Client: The target is a Brevibacillus sensor histidine kinase, possibly just one domain: MHNAACLLGKLNQANERKIELKIDPDSNFRDIPAAIDRAQLIVILGNLLDNAMDAVLSPGAFAQEVTIFLLDMDEVLLIEVEDRGPGISRENAERVFELGFSTKAKPNHGYGLHLVQQAVAELHGNITHTGNPSGGTIFTVTLPKRSSHVADMKEREQR

My starting design is a 94-residue minibinder: MKKGKKKARRYALRLVEKDGRKYLRLYLVLSIDDDDDSLIALTINLFLDEDDDDDDLYEELYEQMKEQFEENGIDEDFDEIFEDAKEFVKKALQ

This is the structural model for those sequences.
């Protein structure tokens, strides 16, 4: 429910800004484990989407399109946010997660991807990005679903 | 950036089409030096030129995937993943 409300808010924002924001229908996402803190997940999704929407409205964007892809990969949850913005230069590739980094000089800009990196780190996950072959950027996040083997061992020891 | 041998723990394949071009998108979850507590996400896009005959198509797929694995330091599982990718593409384009 709470993640759905965040996503609905972003869909409304995208519609008002004339951005096509969609969830890829091939997404396979059954349940979010209780071990994944929902507040951190909201920080990750919300800031990735804000970054993507800003990118597709910037000069040099290939299209005003943002796509979310969600995949349950057994041991991890994979979140992909793909934009058709101008992309990230090699010069900026390592800097996009720095606090205060932004190619747009506005208040509250330049903190979103840093917050994502912090939230991902707190969930023991990983975030990477690569160029979109159709123009733009693809961000990929993996979040562990807590090792079932470790959890099983701890339960056995406590009994 | 951590250095070390990267091994694919999980992967997934799907076909993506944008602007009339088709790509095989490979999602990889990698471990470093067999450390299962530290996993990395990687997304690789492999262009599929439908105008190529089968031999050229699979040769180009092989070379693109080899280049991406080398660039990302992925040392194992190439042959298994490539055979799966080839079979996936064969089904998707037939």
């Amino acid at each position: 429910m709470h993640n759905a409300a965040c996503l609905l808010g972003k869909l409304n924002q995208a519609n008002e800004r004339k951005i096509e924001l969609k969830i890829d229908p091939d997404s396979n996402f059954r349940d979010i484990p209780a071990a994944i803190d929902r507040a951190q997940l909201i920080v990750i999704l919300g800031n990735l989407l804000d970054n993507a929407m800003d990118a597709v409205l910037s000069p040099g964007a290939f299209a005003q399109e943002v796509t979310i892809f969600l995949l349950d990969m057994d041991e991890v949850l994979l979140i992909e946010v793909e934009d058709r913005g101008p992309g990230i230069s090699r010069e900026n590739a390592e800097r996009v997660f720095e606090l205060g980094f932004s190619t747009k000089a506005k208040p509250n800009h330049g903190y979103g991807l840093h917050l994502v990196q912090q939230a991902v780190a707190e969930l023991h996950g990983n975030i990477t990005h690569t160029g979109n072959p159709s123009g733009g950027t693809i961000f990929t996040v993996t979040l562990p679903k807590r090792s079932s083997h470790v959890a099983d061992m701890k339960e056995r020891e406590q009994r | 950036m951590k250095k070390g041998k990267k091994k694919a723990r999980r992967y997934a394949l799907r076909l993506v089409e944008k602007d009339g071009r088709k790509y095989l998108r490979l999602y990889l979850v990698l471990s470093i030096d067999d450390d299962d507590d530290s996993l990395i996400a990687l997304t690789i896009n492999l262009f599929l030129d439908e105008d190529d005959d089968d031999d050229d198509l699979y040769e180009e797929l092989y070379e693109q995937m080899k280049e991406q694995f080398e660039e990302n330091g992925i040392d194992e599982d190439f042959d298994e993943i490539f055979e799966d990718a080839k079979e996936f593409v064969k089904k998707a384009l037939q």

Where does it sit?

Consultant: Its three strands lie against a target sheet carrying hydrophobic Phe69, Met73, Val76 and Leu78 and acidic Glu80 and Glu82. Nearby target loops contribute Asp24, Glu75, Arg84 and Pro133. All structures and outcomes here are computed predictions, not measurements. Residues are the binder's unless I call them the target's.

Client: Which direction does binding move with p.Arg9Tyr/p.Arg10Glu/p.Arg14Glu?

Consultant: Sharply downward, in the prediction, with no reliable pose. In the first strand, Arg10 forms salt bridges with target Asp74 and Glu75, and Arg14 with target Asp24 and Glu80. Reversing both charges plausibly brings repulsion, though no change is tested alone.

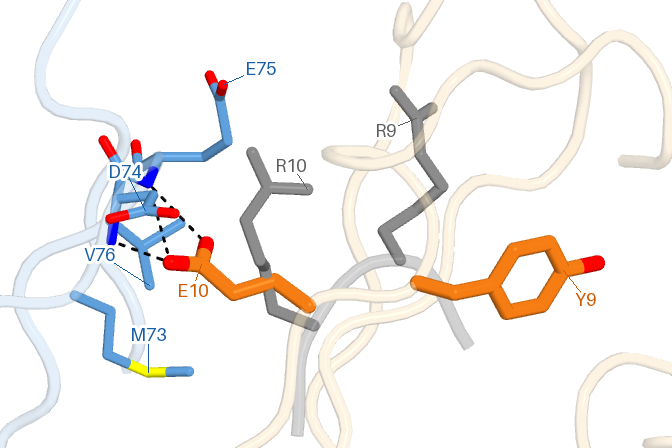
p.Arg10Glu and p.Arg9Tyr near target Met73, Asp74, Glu75 and Val76, with old side chains gray, new ones orange and target residues blue. Only one of the repeated predictions is pictured each time, with dashes for its possible hydrogen bonds; only those that persist from model to model count as bonds in the text.

Client: Does p.Asp37Asn/p.Leu39Phe/p.Leu42Phe weaken binding?

Consultant: No, it is predicted to strengthen it, and this becomes the parent sequence. In the third strand, Leu39 only grazes the target, whereas Phe39 rests against target Glu75 and Val76 and makes backbone hydrogen bonds to target Asn126 and Thr142. The ring may seat the strand better. Loop residue Asn37 makes only glancing contact, and Phe42 nothing steady.

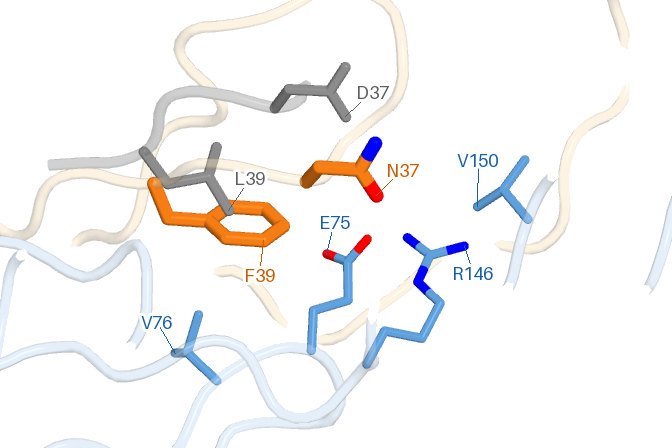
p.Leu39Phe and p.Asp37Asn near target Glu75, Val76 and Arg146.

Client: Is p.Asp19Lys/p.Asp36Glu/p.Phe39Leu an upgrade over the parent sequence?

Consultant: No, it's a predicted downgrade. Loop residue Asp19 pairs with target Arg84, so lysine puts like charges together. Leu39 gives up the ring's packing and the backbone bonds. Either could outweigh losing the repulsion between Asp36 and target Glu75.

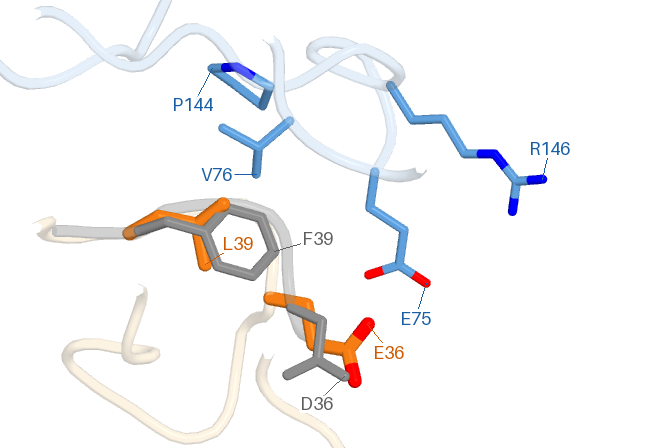
p.Phe39Leu and p.Asp36Glu near target Glu75, Val76 and Pro144.

Client: Which way does binding go with p.Asp19Met/p.Tyr27Arg/p.Phe39Tyr?

Consultant: Steeply downward, as modelled. Met19 cannot form the salt bridge to target Arg84. In the second strand, Arg27 trades tyrosine's packing on target Leu78 and Glu80 for a salt bridge to that glutamate. Tyr39 keeps the ring's contacts and adds a hydrogen bond to target Glu75. The lost Asp19 pairing is one suspect.

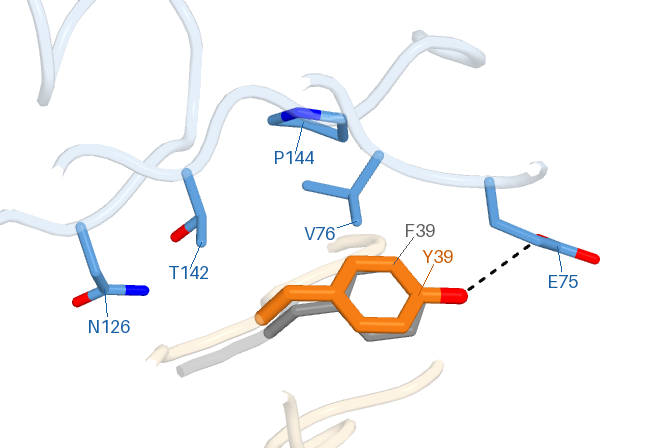
p.Phe39Tyr near target Glu75, Val76, Asn126 and Thr142.

Client: Does p.Arg25Tyr/p.Asp36Leu/p.Ala41Val weaken binding?

Consultant: Yes, it is expected to. Arg25, in the second strand, bridges to target Glu80 and Glu82. Tyrosine offers a hydrogen bond and packing but no charge, probably a poor trade here. Val41 reaches target Thr142, Leu36 finds no stable partner, and the pose shifts.

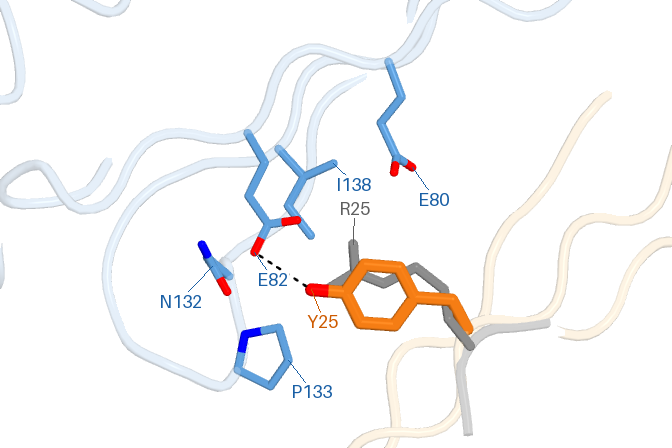
p.Arg25Tyr near target Glu80, Glu82 and Ile138.

Client: Is p.Arg14Gln/p.Asp19Glu/p.Ala41Lys an upgrade?

Consultant: No, it's a large predicted downgrade, without a dependable pose. Gln14 removes a charge facing target Asp24 and Glu80, Glu19 lengthens the partner of target Arg84, and Lys41 puts a long, charged chain near target Leu78. Their effects can't be separated.

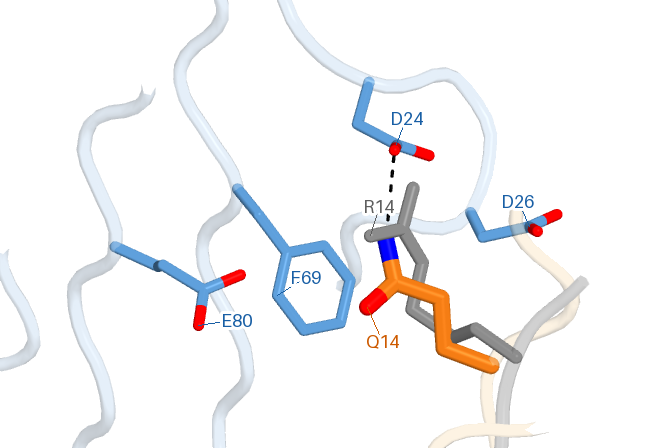
p.Arg14Gln near target Asp24, Asp26, Phe69 and Glu80.

Client: Where does binding move with p.Tyr23Trp/p.Arg25Gln/p.Phe39Met?

Consultant: Far downward, by prediction. Trp23 leans on target Pro133 as tyrosine does, but neutral Gln25 loses both glutamate salt bridges. Met39 keeps target Val76 and reaches target Pro144, while losing the backbone bond to target Thr142. Again, charge at 25 seems valuable.

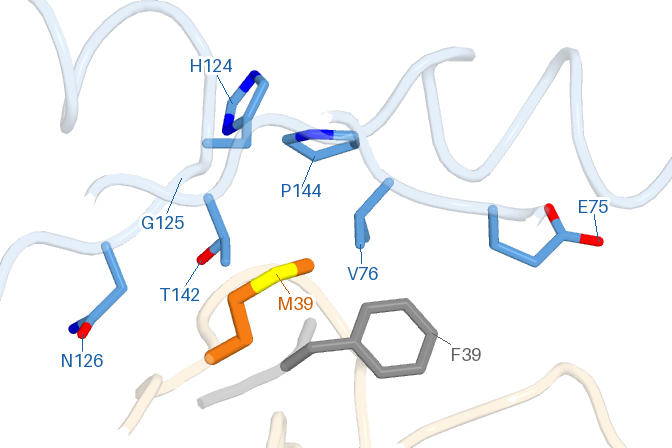
p.Phe39Met near target Val76, Asn126, Thr142 and Pro144.

Client: Does p.Arg9Lys/p.Tyr27Arg/p.Asp36Trp weaken binding?

Consultant: Yes, greatly, in the model. Lys9 loses arginine's hold on target Asp74, while Trp36 settles against target Glu75. Arg27 pairs with target Glu80 as Arg14 loses that partner, so the arginines may be competing.

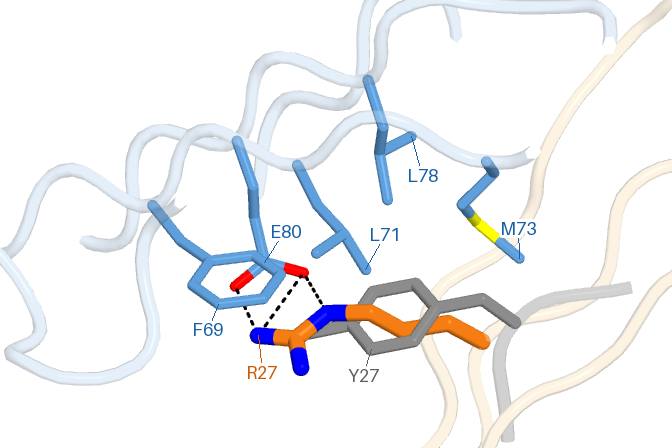
p.Tyr27Arg near target Phe69, Leu78 and Glu80.

Client: Is p.Lys2Phe/p.Tyr27Arg/p.Asn45Met an upgrade?

Consultant: Yes, it's a predicted upgrade and the new parent sequence. The pose shifts, and Arg27 now bridges to both target Asp24 and Glu80 while lying against target Phe69. Phe2 meets target Leu71, where lysine has no steady contact, and Met45 gives target Pro133 a more hydrophobic neighbor. Since Arg27 also appears in two much poorer variants, its value seems to depend on the accompanying changes or the pose.

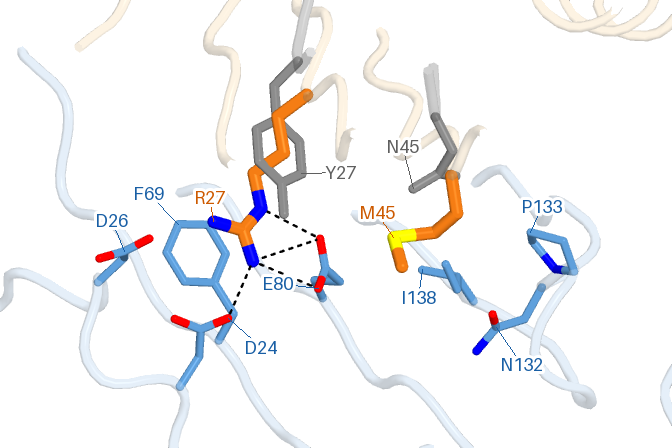
p.Tyr27Arg and p.Asn45Met near target Asp24, Phe69, Glu80 and Pro133.

Client: Which direction does binding take with p.Lys6Phe/p.Arg14Lys/p.Val29Leu?

Consultant: Upward, as computed, so this becomes the parent sequence. In the second strand, Val29 touches target Met73, and the longer leucine also reaches target Val76, plausibly filling that hydrophobic patch better. Lys14 preserves the salt bridge that Arg14 now makes with target Asp26. Position 6 has no steady contact either way.

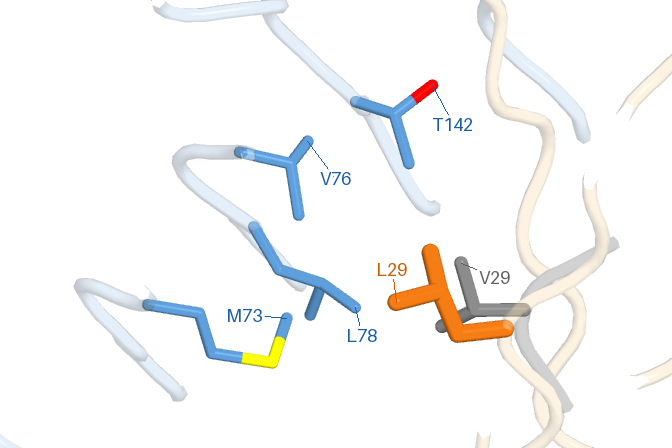
p.Val29Leu near target Met73, Val76 and Leu78.

Client: Does p.Arg10Lys/p.Arg27Gly/p.Met45Asp weaken binding?

Consultant: Yes, severely, and the prediction yields no trustworthy pose. Lys10 keeps its charge, but Gly27 removes the side chain linking target Asp24, Phe69 and Glu80, and may loosen the strand. Asp45 sets a charge where methionine covers target Pro133.

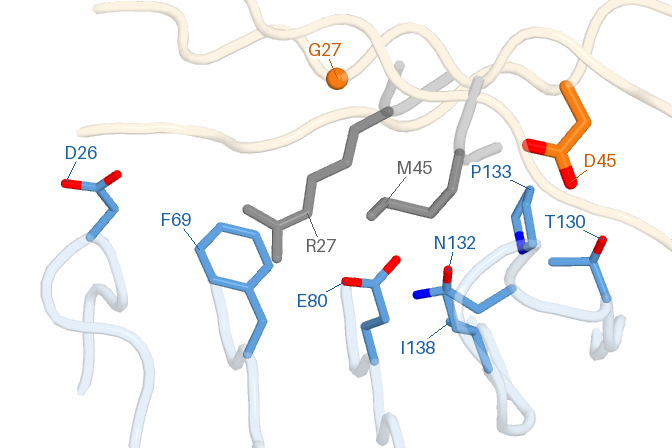
p.Arg27Gly and p.Met45Asp near target Phe69, Glu80 and Pro133.

Client: Is p.Lys14His/p.Ile40Thr/p.Met45Ile an upgrade?

Consultant: No, it's a steep predicted downgrade. Mostly neutral histidine loses the salt bridge to target Asp26, and the smaller Thr40 lets go of target Thr128. Ile45 adds contact with target Ile138, but the pose shifts and Tyr23 leaves target Pro133. Those losses may outweigh the gain.

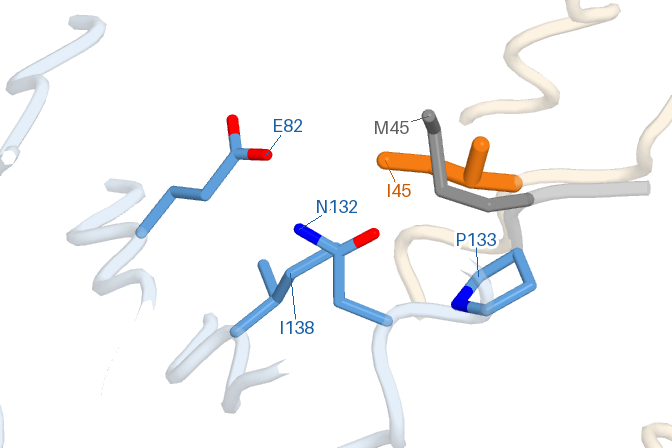
p.Met45Ile near target Pro133 and Ile138.

Client: Which way does binding move with p.Arg10Lys/p.Asp19Asn/p.Ala41Glu?

Consultant: Sharply downward in the model, with no credible pose. Asn19 removes the charge paired with target Arg84. Ala41 sits against target Leu78 with its backbone bonded to target Thr128, so glutamate may bury a charge there. Lys10 alters a contact with target Met73 and can't be excluded.

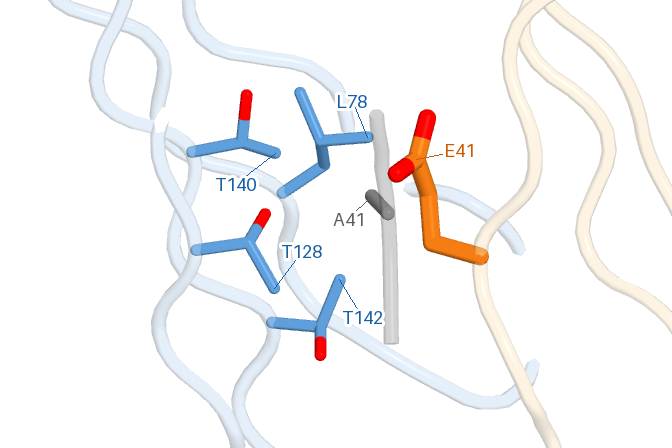
p.Ala41Glu near target Leu78, Thr128, Thr140 and Thr142.

Client: Does p.Arg10Glu/p.Ala12Met/p.Asp36Pro weaken binding?

Consultant: No, predicted binding looks about the same, and the parent sequence stays. Glu10 lies against target Met73 just as arginine does. With no salt bridge left at that position, its charge seems to matter little. Met12 reaches target Leu71 and Pro36 brushes target Glu75, without net benefit.

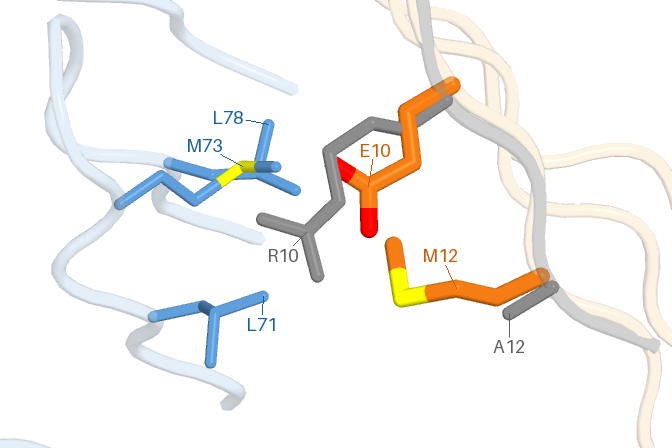
p.Arg10Glu and p.Ala12Met near target Leu71, Met73 and Leu78.

Client: Is p.Phe2Trp/p.Asp19Ser/p.Phe39Tyr an upgrade?

Consultant: No, it's a major predicted downgrade. Ser19 reduces the salt bridge with target Arg84 to a hydrogen bond, and Tyr39 keeps its backbone bonds but loses packing on target Thr142. Either may contribute. Phe2 hardly meets the target by now, and Trp2 has no steady contact.

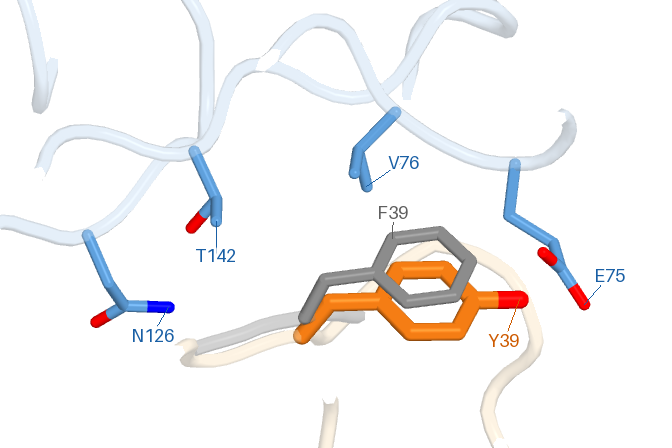
p.Phe39Tyr near target Glu75, Val76, Asn126 and Thr142.

Client: Which direction does binding move with p.Lys18Val/p.Asp19Ala/p.Arg27Tyr?

Consultant: Far downward, the prediction says. Val18 loses lysine's salt bridge to target Glu82, and Ala19 the one to target Arg84. Tyr27 regains packing on target Leu78 but gives up the bridges to target Asp24 and Glu80. The pose shifts, and the added packing apparently cannot replace the charge pairs.

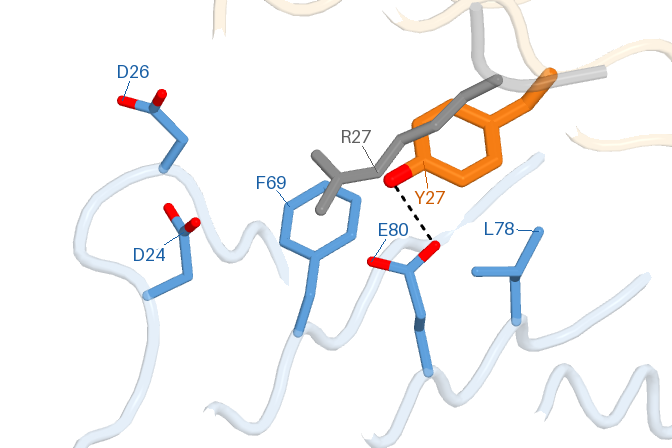
p.Arg27Tyr near target Asp24, Phe69, Leu78 and Glu80.

Client: Does p.Lys14Gly/p.Arg27Lys/p.Thr43Ile weaken binding?

Consultant: Yes, heavily, as modelled. Gly14 abandons target Asp26. Lys27 holds target Glu80 but loses target Asp24 and Phe69, perhaps for want of arginine's broad, flat tip. In the third strand, Ile43 adds packing on target Thr140 but lacks the hydroxyl that bonds to target Glu80.

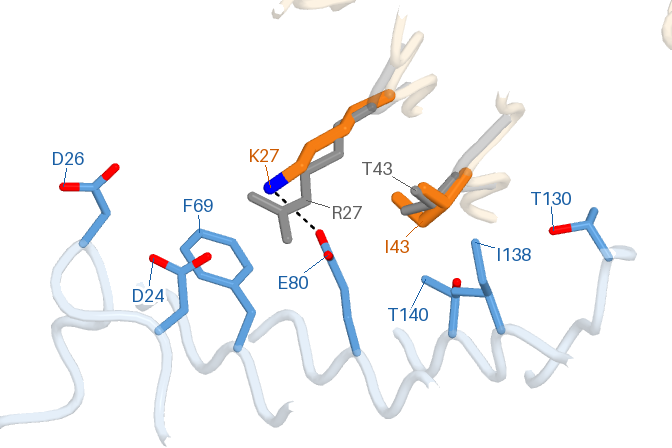
p.Thr43Ile and p.Arg27Lys near target Asp24, Phe69, Glu80 and Thr140.

Client: Is p.Leu29Met/p.Ala41Leu/p.Phe42Tyr an upgrade?

Consultant: No, it's a large predicted downgrade. Met29 extends to target Leu78, Leu41 adds packing and a backbone bond to target Thr140, and Tyr42 keeps phenylalanine's contact with target Thr128. The contacts don't explain the drop, though crowding around target Leu78 is conceivable.

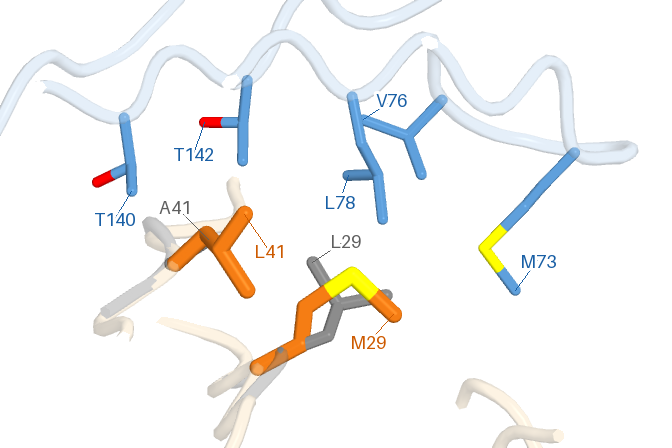
p.Ala41Leu and p.Leu29Met near target Met73, Val76, Leu78 and Thr140.

Client: Which design is best overall?

Consultant: The parent sequence carrying p.Asp37Asn/p.Leu39Phe/p.Leu42Phe, p.Lys2Phe/p.Tyr27Arg/p.Asn45Met and p.Lys6Phe/p.Arg14Lys/p.Val29Leu. It is predicted to bind far better than the start, with a confidently modelled interface: MFKGKFKARRYALKLVEKDGRKYLRLRLLLSIDDDDNSFIAFTIMLFLDEDDDDDDLYEELYEQMKEQFEENGIDEDFDEIFEDAKEFVKKALQ

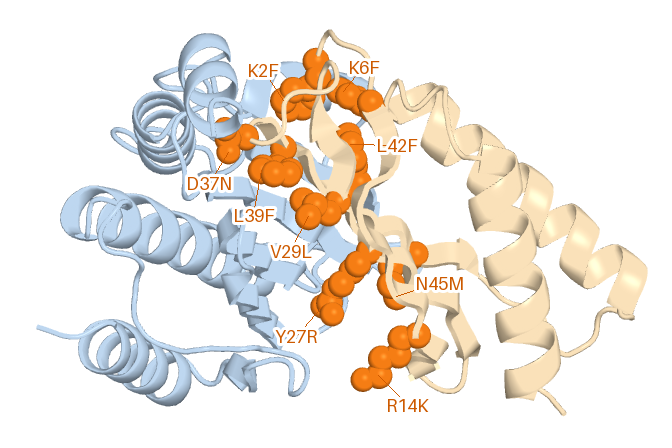
The final complex, with the target pale blue, the binder pale orange and side chains that differ from the start as orange spheres.

Client: So what does this target want from a binder?

Consultant: The predictions favor positive side chains across its acidic patch: Lys14, Lys18, Arg25 and Arg27, facing target Asp24, Asp26, Glu80 and Glu82. They also favor Asp19 opposite target Arg84, since every variant replacing it fares worse.

Around those charges, they favor hydrophobic cover: Leu29 on target Met73 and Val76, Phe39 on target Val76 and Thr142, and Tyr23 and Met45 on target Pro133. The third strand lies close, with backbone bonds from Phe39, Ala41 and Thr43, and seems to suit a small residue at 41 and a hydroxyl at 43 for target Glu80.

They argue against neutralizing or reversing the paired charges, enlarging Ala41, replacing Phe39, or assuming that extra contact means improvement. Because the changes come in groups, each single-position preference remains an inference.